The target is mL49, a protein of the large subunit of the mitochondrial ribosome, here from Schizosaccharomyces. The site is a surface of strands and their adjoining loops, and the binder is a helical minibinder of 74 residues.

Target sequence: MLFTRNCFGVLRHYSTGTSKSLPFIISRSKTANFPVYIDYKSGGNQVQTIIRRIEGDDNALLKKLITDLGISQADASINRLTKQISIKGNHSQRVKEWIQNHGF

Starting binder: NEEELLLRTLELVDKMPASEAVPLIIYMFDYFAKRGRKEFVSQMRLAFLDQADKEKYSAEVAEMERRYMEIMNQ

A model of the two together, with the target as the first chain:
Amino acid sequence: MLFTRNCFGVLRHYSTGTSKSLPFIISRSKTANFPVYIDYKSGGNQVQTIIRRIEGDDNALLKKLITDLGISQADASINRLTKQISIKGNHSQRVKEWIQNHGF
Amino acid sequence: NEEELLLRTLELVDKMPASEAVPLIIYMFDYFAKRGRKEFVSQMRLAFLDQADKEKYSAEVAEMERRYMEIMNQ
Repeated sequence: MLFTRNCFGVLRHYSTGTSKSLPFIISRSKTANFPVYIDYKSGGNQVQTIIRRIEGDDNALLKKLITDLGISQADASINRLTKQISIKGNHSQRVKEWIQNHGF
Repeated sequence: NEEELLLRTLELVDKMPASEAVPLIIYMFDYFAKRGRKEFVSQMRLAFLDQADKEKYSAEVAEMERRYMEIMNQ
């Protein structure tokens, strides 16, 4: 099985999903990782998932993300100064998978 | 104002080598913490984590994270 792998090992750098044009882009970090981070509030008792490096319509991104992940609108917000999305709780793995599935 | 200072600091951190960015970040951590702006301290931490290769700059990450947790626990 030298050249046969699960489908995840065949495609590098991009997804061949639908050709839908999204009104936003999420770019990788400087280290080529997903720009998704955990932040600790109130001495670590409250955690948030942060998404950075958003370009385009961040409201559209927020709406689609929380709809697709089943997250309450009350738990998610946009920091307008820094153009970042914050989500209450640790959703980092789900968000990274979502980003990957949309070809970012 | 403090919002513009934050944004300019984030721009500098994004462009600096990680070894040079940590002294600036820690200075600005103290600056914003004294002014009650812990949310800006958080933003500078995130900016550094976004640009630093954690394996290459593990000592710098640890130093910044230690200072961050000290500030956020006060």

At the start, the binder's helix 3 lies across target Tyr37 and Ile50 and reaches the charged Asp39, Arg52 and Arg53. Helix 1 meets the target loops at Lys30 and Leu81, and helix 4 also reaches Asp39. All structures and changes in binding described here are predicted, not measured.

## Design 1: Positions 10 and 72

Changing binder Leu10 to Met and Met72 to Arg improves predicted binding over the start. In helix 1, Met10 rests against target Thr82, which leucine only grazes. In helix 4, Arg72 replaces faint contacts with packing on target Tyr40 and a hydrogen bond to the Lys41 backbone. Either change could be responsible, and both go into the running best.

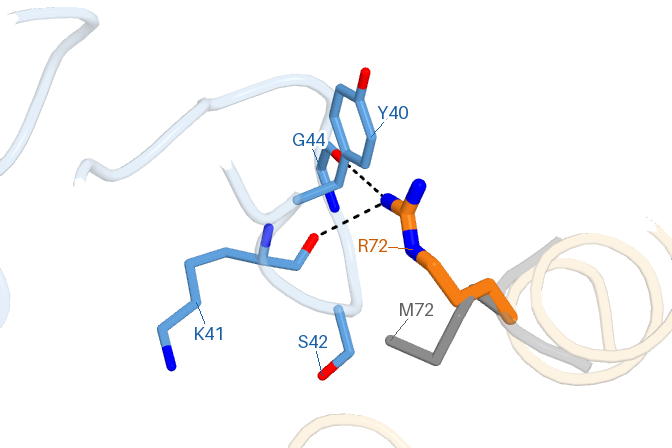
Binder Met72 to Arg near target Tyr40 and Lys41, with the old side chain gray, the new one orange and target residues blue. The close-ups each come from a single predicted structure, whose polar contacts are dashed; the discussion ignores those that don't recur across predictions.

## Design 2: Position 43

With binder Gln43 changed to Asp, predicted binding is weaker. The shorter side chain in helix 3 still meets target Thr82 but gives up the hydrogen bond to Gln84. Binder Arg72 also loses its bond to the target backbone, so the cost may not be purely local.

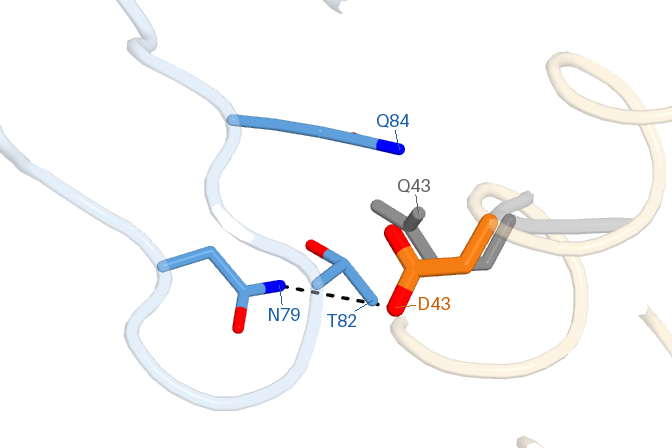
Binder Gln43 to Asp beside target Asn79, Thr82 and Gln84.

## Design 3: Position 52

Binder Ala52 to Leu scores far below the running best. Either side chain at this loop position only brushes target Thr31. Binder Arg72 loses its hydrogen bond to target Lys41, but the local contacts do not explain so large a drop.

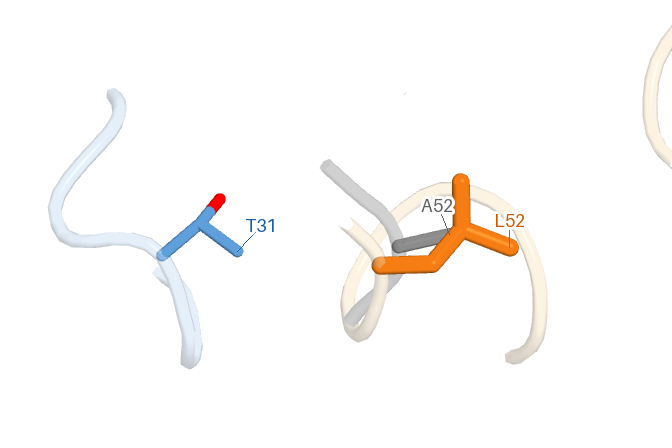
Binder Ala52 to Leu next to target Thr31.

## Design 4: Position 72

Changing Arg72 to Val makes the binder more likely to bind, by the model. Valine keeps the packing on target Tyr40 and trades the Lys41 hydrogen bond for packing and a backbone-to-backbone bond with Gly43. Binder Tyr68 and Met69 now lie against target Tyr40 too, and Tyr68 bonds to its backbone.

The compact side chain probably lets helix 4 settle closer, outweighing a lost salt bridge between binder Arg45 and target Asp39. The running best now carries Met10 and Val72.

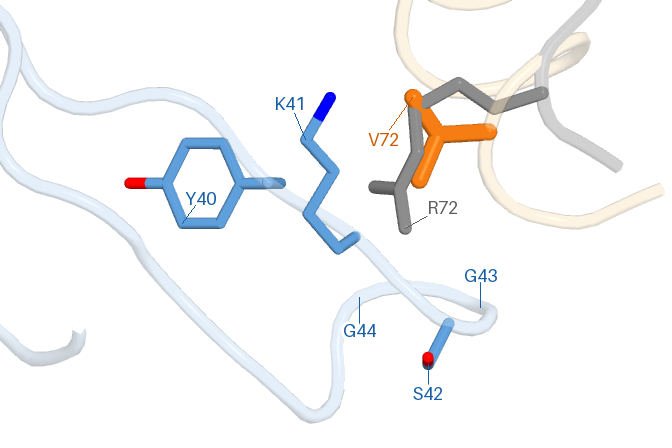
Binder Arg72 to Val along the target stretch from Tyr40 to Gly44.

## Design 5: Position 47

Binder Ala47 to Leu reduces predicted binding. The larger group in helix 3 makes no more than alanine's glancing contact with target Arg52. Meanwhile, binder Glu3 and Leu7 come off target Leu81, and binder Asp14 loses its hydrogen bond to target Lys30, suggesting that the bulk displaces helix 1.

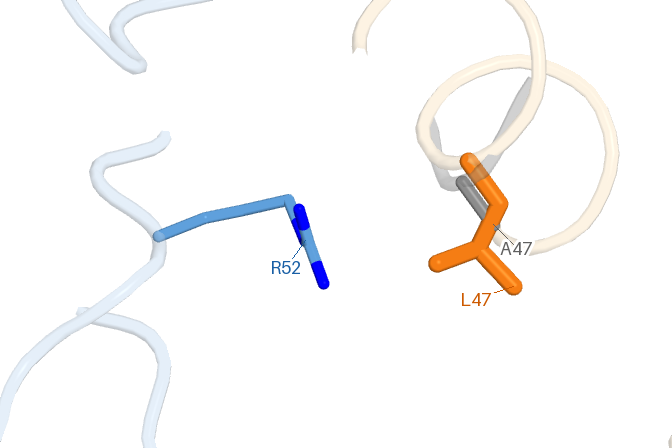
Binder Ala47 to Leu near target Arg52.

## Design 6: Position 43

Predicted binding is weaker when binder Gln43 changes to Asn. The amide remains, but with one carbon less it hardly reaches target Thr82 and Gln84. Binder Arg45 regains its salt bridge, while Leu7, Asp14 and Tyr68 each lose a contact. The shorter reach and these wider shifts may both contribute.

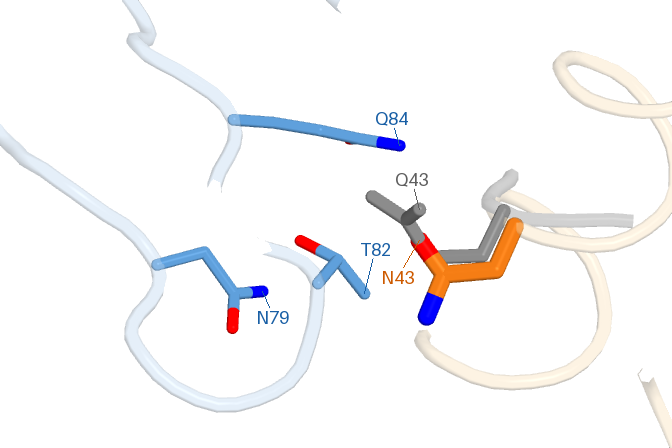
Binder Gln43 to Asn with target Asn79, Thr82 and Gln84.

## Design 7: Position 7

Binder Leu7 to Ile greatly reduces predicted binding. Both isomers sit against target Leu81, so the contacts offer no explanation. Isoleucine branches closer to the backbone and might fit helix 1 less well, but that is conjecture.

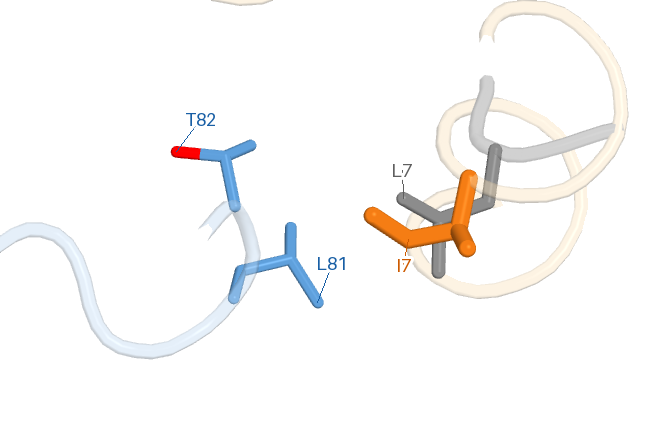
Binder Leu7 to Ile beside target Leu81 and Thr82.

## Design 8: Position 46

The design with binder Leu46 changed to Tyr scores below the running best. Tyrosine keeps leucine's contacts with target Tyr37 and Ile50 and adds Asp39 and Arg52. However, binder Asp50 stops packing against target Tyr37 and Arg52, so the ring seems to gain its contacts by crowding a neighbor.

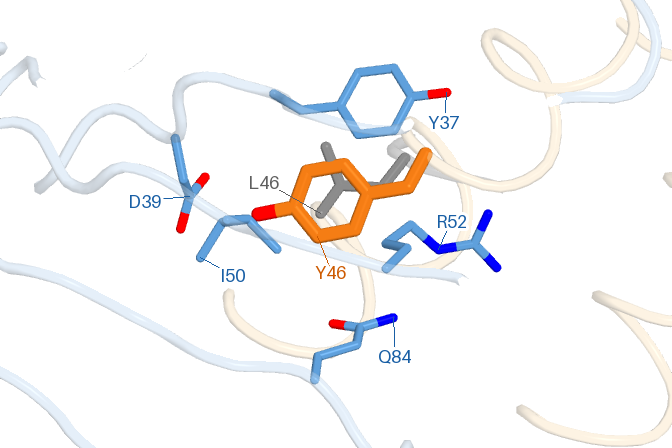
Binder Leu46 to Tyr among target Tyr37, Asp39, Ile50 and Arg52.

## Design 9: Position 43

Binder Gln43 to Asp, now alongside Val72, leaves predicted binding essentially unchanged. As before, the contact with target Thr82 survives and the bond to Gln84 goes. This time nothing is lost elsewhere, and binder Met10 regains packing on target Thr82, which may compensate. The cost of a change evidently depends on its background. The running best keeps Gln43.

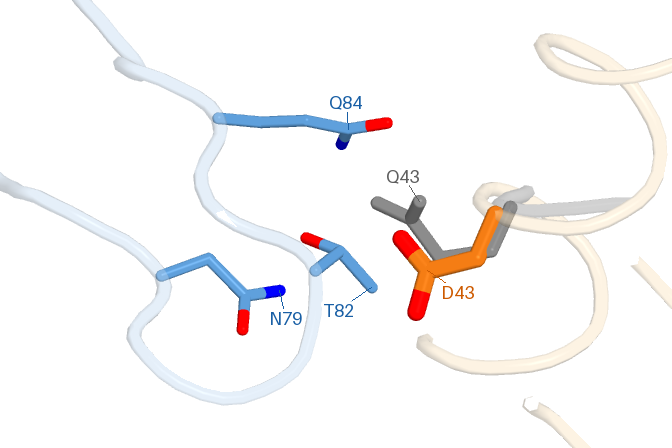
Binder Gln43 to Asp near target Asn79, Thr82 and Gln84.

## Design 10: Position 50

Changing Asp50 to Tyr makes the binder less likely to bind, by the model. Aspartate forms salt bridges with target Arg52 and Arg53 and hydrogen bonds with Tyr37 and the Lys30 backbone. Tyrosine loses these, though it packs broadly and bonds to the target Arg28 backbone. Contacts also shift elsewhere, but the likely lesson is that a neutral ring suits two arginines less well than a carboxylate does.

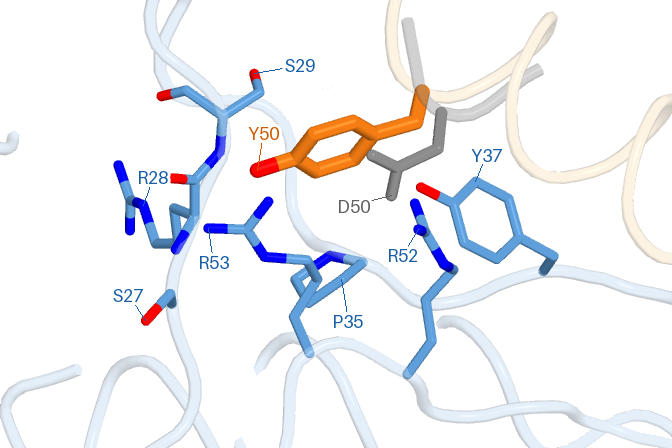
Binder Asp50 to Tyr among target Arg28, Ser29, Tyr37, Arg52 and Arg53.

## Design 11: Position 15

Binder Lys15 to Val scores about level with the running best. Neither residue makes lasting contact with the target, which fits a tolerant position in helix 1. Lys15 stays.

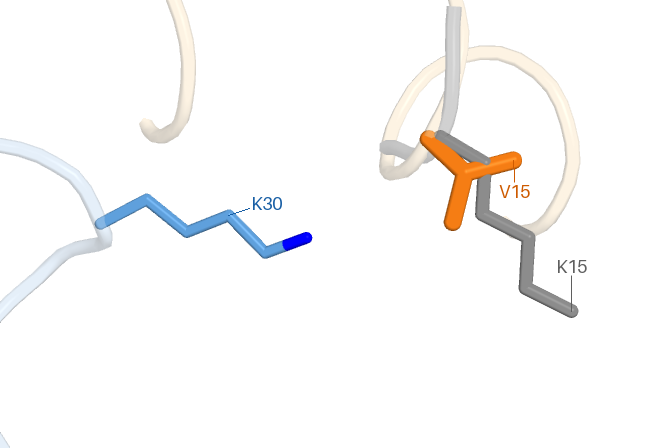
Binder Lys15 to Val with target Lys30.

## Design 12: Positions 47 and 51

Together, binder Ala47 to Asp and Gln51 to Glu make predicted binding much weaker. Beforehand, Ala47 skims target Arg52 and Gln51 leans on target Lys30. Acids might seem good partners for those basic residues, yet the model cannot place this binder reliably. Its new contacts are therefore unknown, and neither change can be blamed alone.

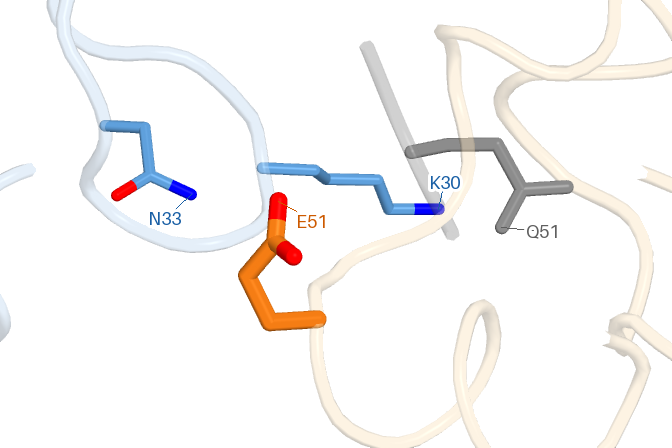
Binder Gln51 to Glu, laid onto the earlier design's pose, near target Lys30 and Asn33.

## Design 13: Position 6

Predicted binding is reduced by binder Leu6 to Met. Both side chains make only marginal contact with target Leu81, and binder Arg45 even recovers its salt bridge with target Asp39. The contacts leave this result unexplained.

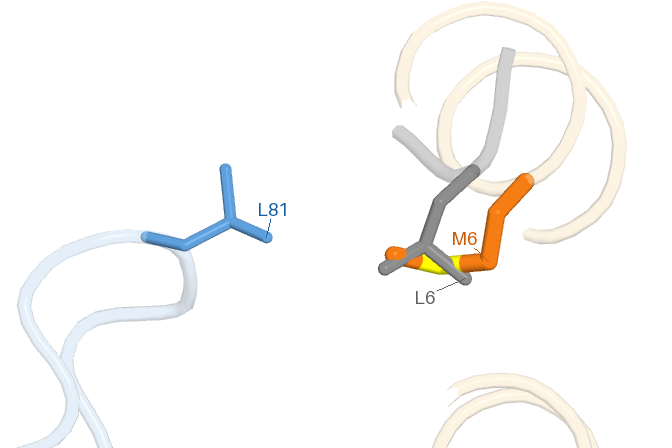
Binder Leu6 to Met next to target Leu81.

## Design 14: Position 10

Binder Met10 to Thr scores below the running best. Methionine by now only grazes target Arg52, and threonine holds no steady contact at all. Binder Leu7 also comes away from target Leu81, so the short, branched residue may alter how helix 1 sits.

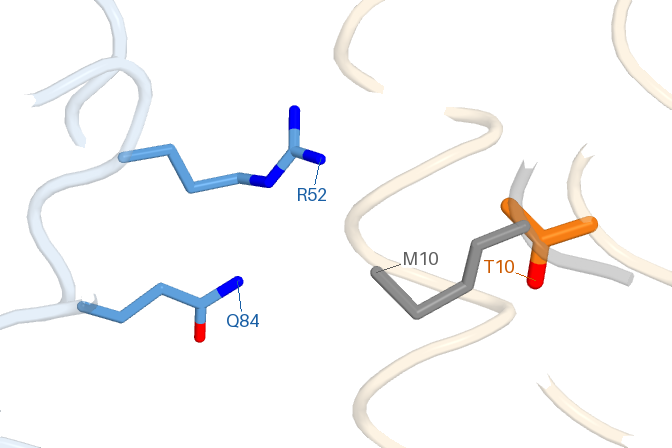
Binder Met10 to Thr with target Arg52 and Gln84.

## Design 15: Position 52

With Val72 present, binder Ala52 to Leu again makes predicted binding far weaker. Contact with target Thr31 remains minimal. Binder Gln51 leaves target Lys30 and binder Tyr68 leaves target Tyr40, although the binder's Arg45 salt bridge returns. Two large drops suggest that this binder loop accommodates leucine poorly.

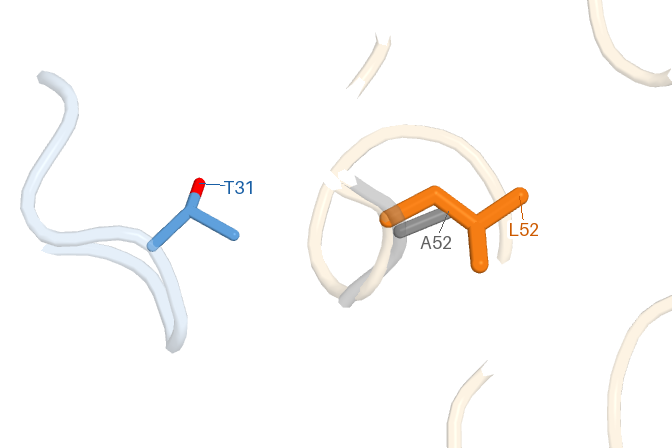
Binder Ala52 to Leu beside target Thr31.

## Design 16: Positions 50 and 68

Changing Asp50 to Gln and Tyr68 to Phe leaves the binder far less likely to bind, by the model. The first removes the charge that pairs with target Arg52 and Arg53. The second removes the hydroxyl from a residue that hydrogen-bonds to target Asp39 and the Tyr40 backbone. Both are plausible costs, but they cannot be separated, and no trustworthy arrangement of the complex emerges.

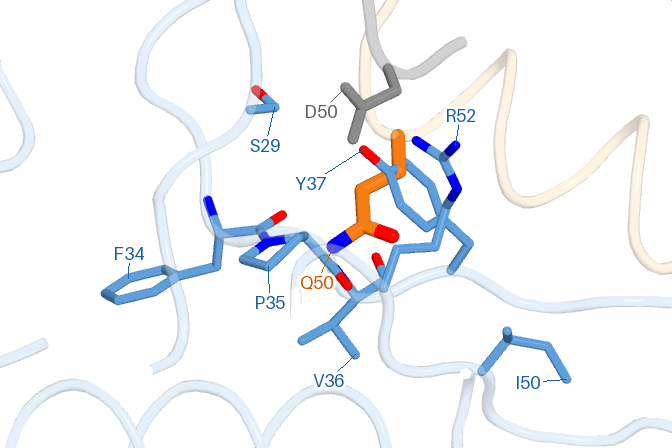
Binder Asp50 to Gln, laid onto the earlier design's pose, near target Ser29, Tyr37 and Arg52.

## Design 17: Position 14

Predicted binding is stronger with binder Asp14 changed to Glu. The backbone hydrogen bond to target Lys30 persists, though the packing against it goes, and the salt bridge moves from target Arg53 to Arg52. The extra carbon probably lets the same charge reach a better-placed partner. Glu14 joins the running best.

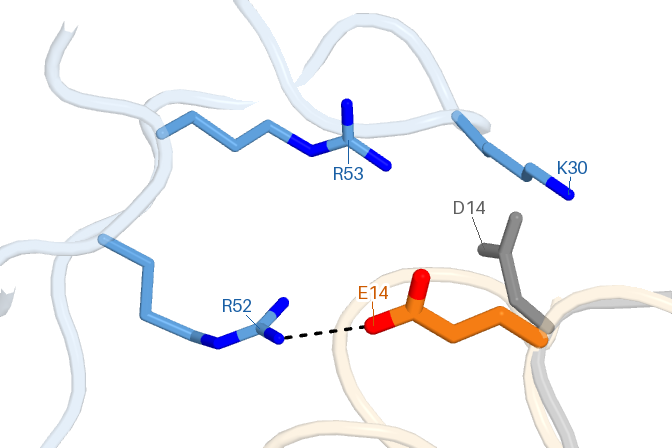
Binder Asp14 to Glu with target Lys30, Arg52 and Arg53.

## Design 18: Position 73

Binder Asn73 to Thr leaves predicted binding about the same. Threonine settles against target Gly43, which asparagine only brushes, but binder Val72 loses its packing on target Tyr40 and Gly43. The gain and loss appear to cancel, and Asn73 stays.

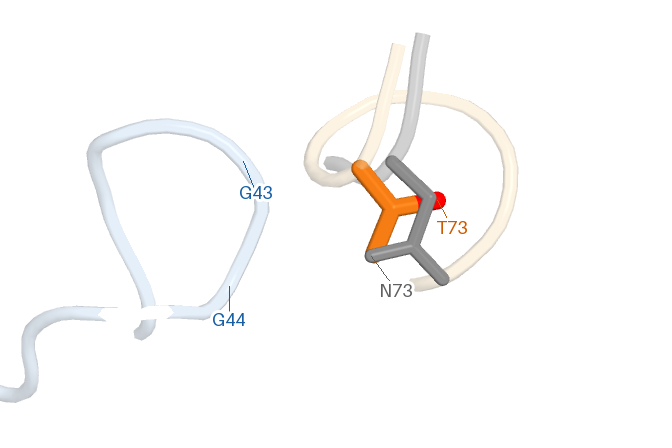
Binder Asn73 to Thr beside target Gly43 and Gly44.

## Design 19: Position 42

Binder Ser42 to His reduces predicted binding. Serine's hydrogen bond to target Asp39 gives way to packing on Asp39 and Lys41. Binder Arg45 regains its salt bridge, but Tyr68 loses its own bond to target Asp39, and binder Phe40 leaves target Leu81. The ring may be too bulky for this polar cluster.

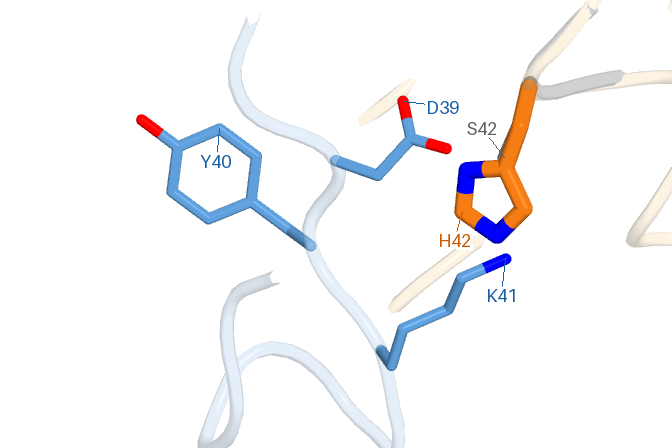
Binder Ser42 to His near target Asp39, Tyr40 and Lys41.

## What the predictions favor

The overall best is design 17, which differs from the start by Leu10 to Met, Asp14 to Glu and Met72 to Val. Its predicted binding is far stronger than the start's, and its interface is modelled with confidence.

Final binder: NEEELLLRTMELVEKMPASEAVPLIIYMFDYFAKRGRKEFVSQMRLAFLDQADKEKYSAEVAEMERRYMEIVNQ

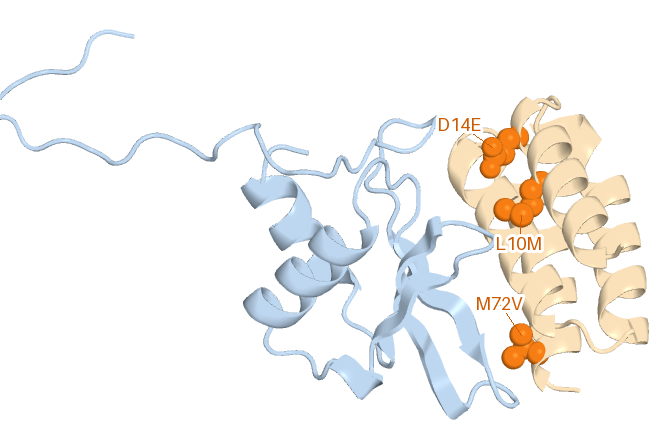
The final complex, with the target pale blue, the binder pale orange and the side chains that differ from the start as orange spheres.

In the binder's helix 3, the predictions favor hydrophobic packing of moderate size surrounded by specific polar contacts. Leu46 and Leu49 cover target Tyr37, while binder Asp50 supplies a negative charge for target Arg52 and Arg53. A small hydroxyl group at binder position 42 suits target Asp39, and binder Arg45 bonds to the target Ile38 backbone. Glutamine at binder position 43 reaches target Thr82 and Gln84, although aspartate matches it in one background.

On the flanks, the model prefers binder Glu14 for reaching target Arg52, methionine over threonine at position 10, and Leu7 joining Glu3 and Phe40 around target Leu81. In helix 4, it favors a compact Val72 that packs with Tyr68 and Met69 against target Tyr40 and bonds to the target backbone at Gly43.

The predictions argue against the bulkier residues tried at binder positions 42, 46, 47 and especially 52, and against isoleucine at 7, methionine at 6 and asparagine at 43. They also disfavor giving up the charge at 50 or adding acids at 47 and 51 together. Extra contact from one side chain is expected to help little when it costs the neighbors theirs.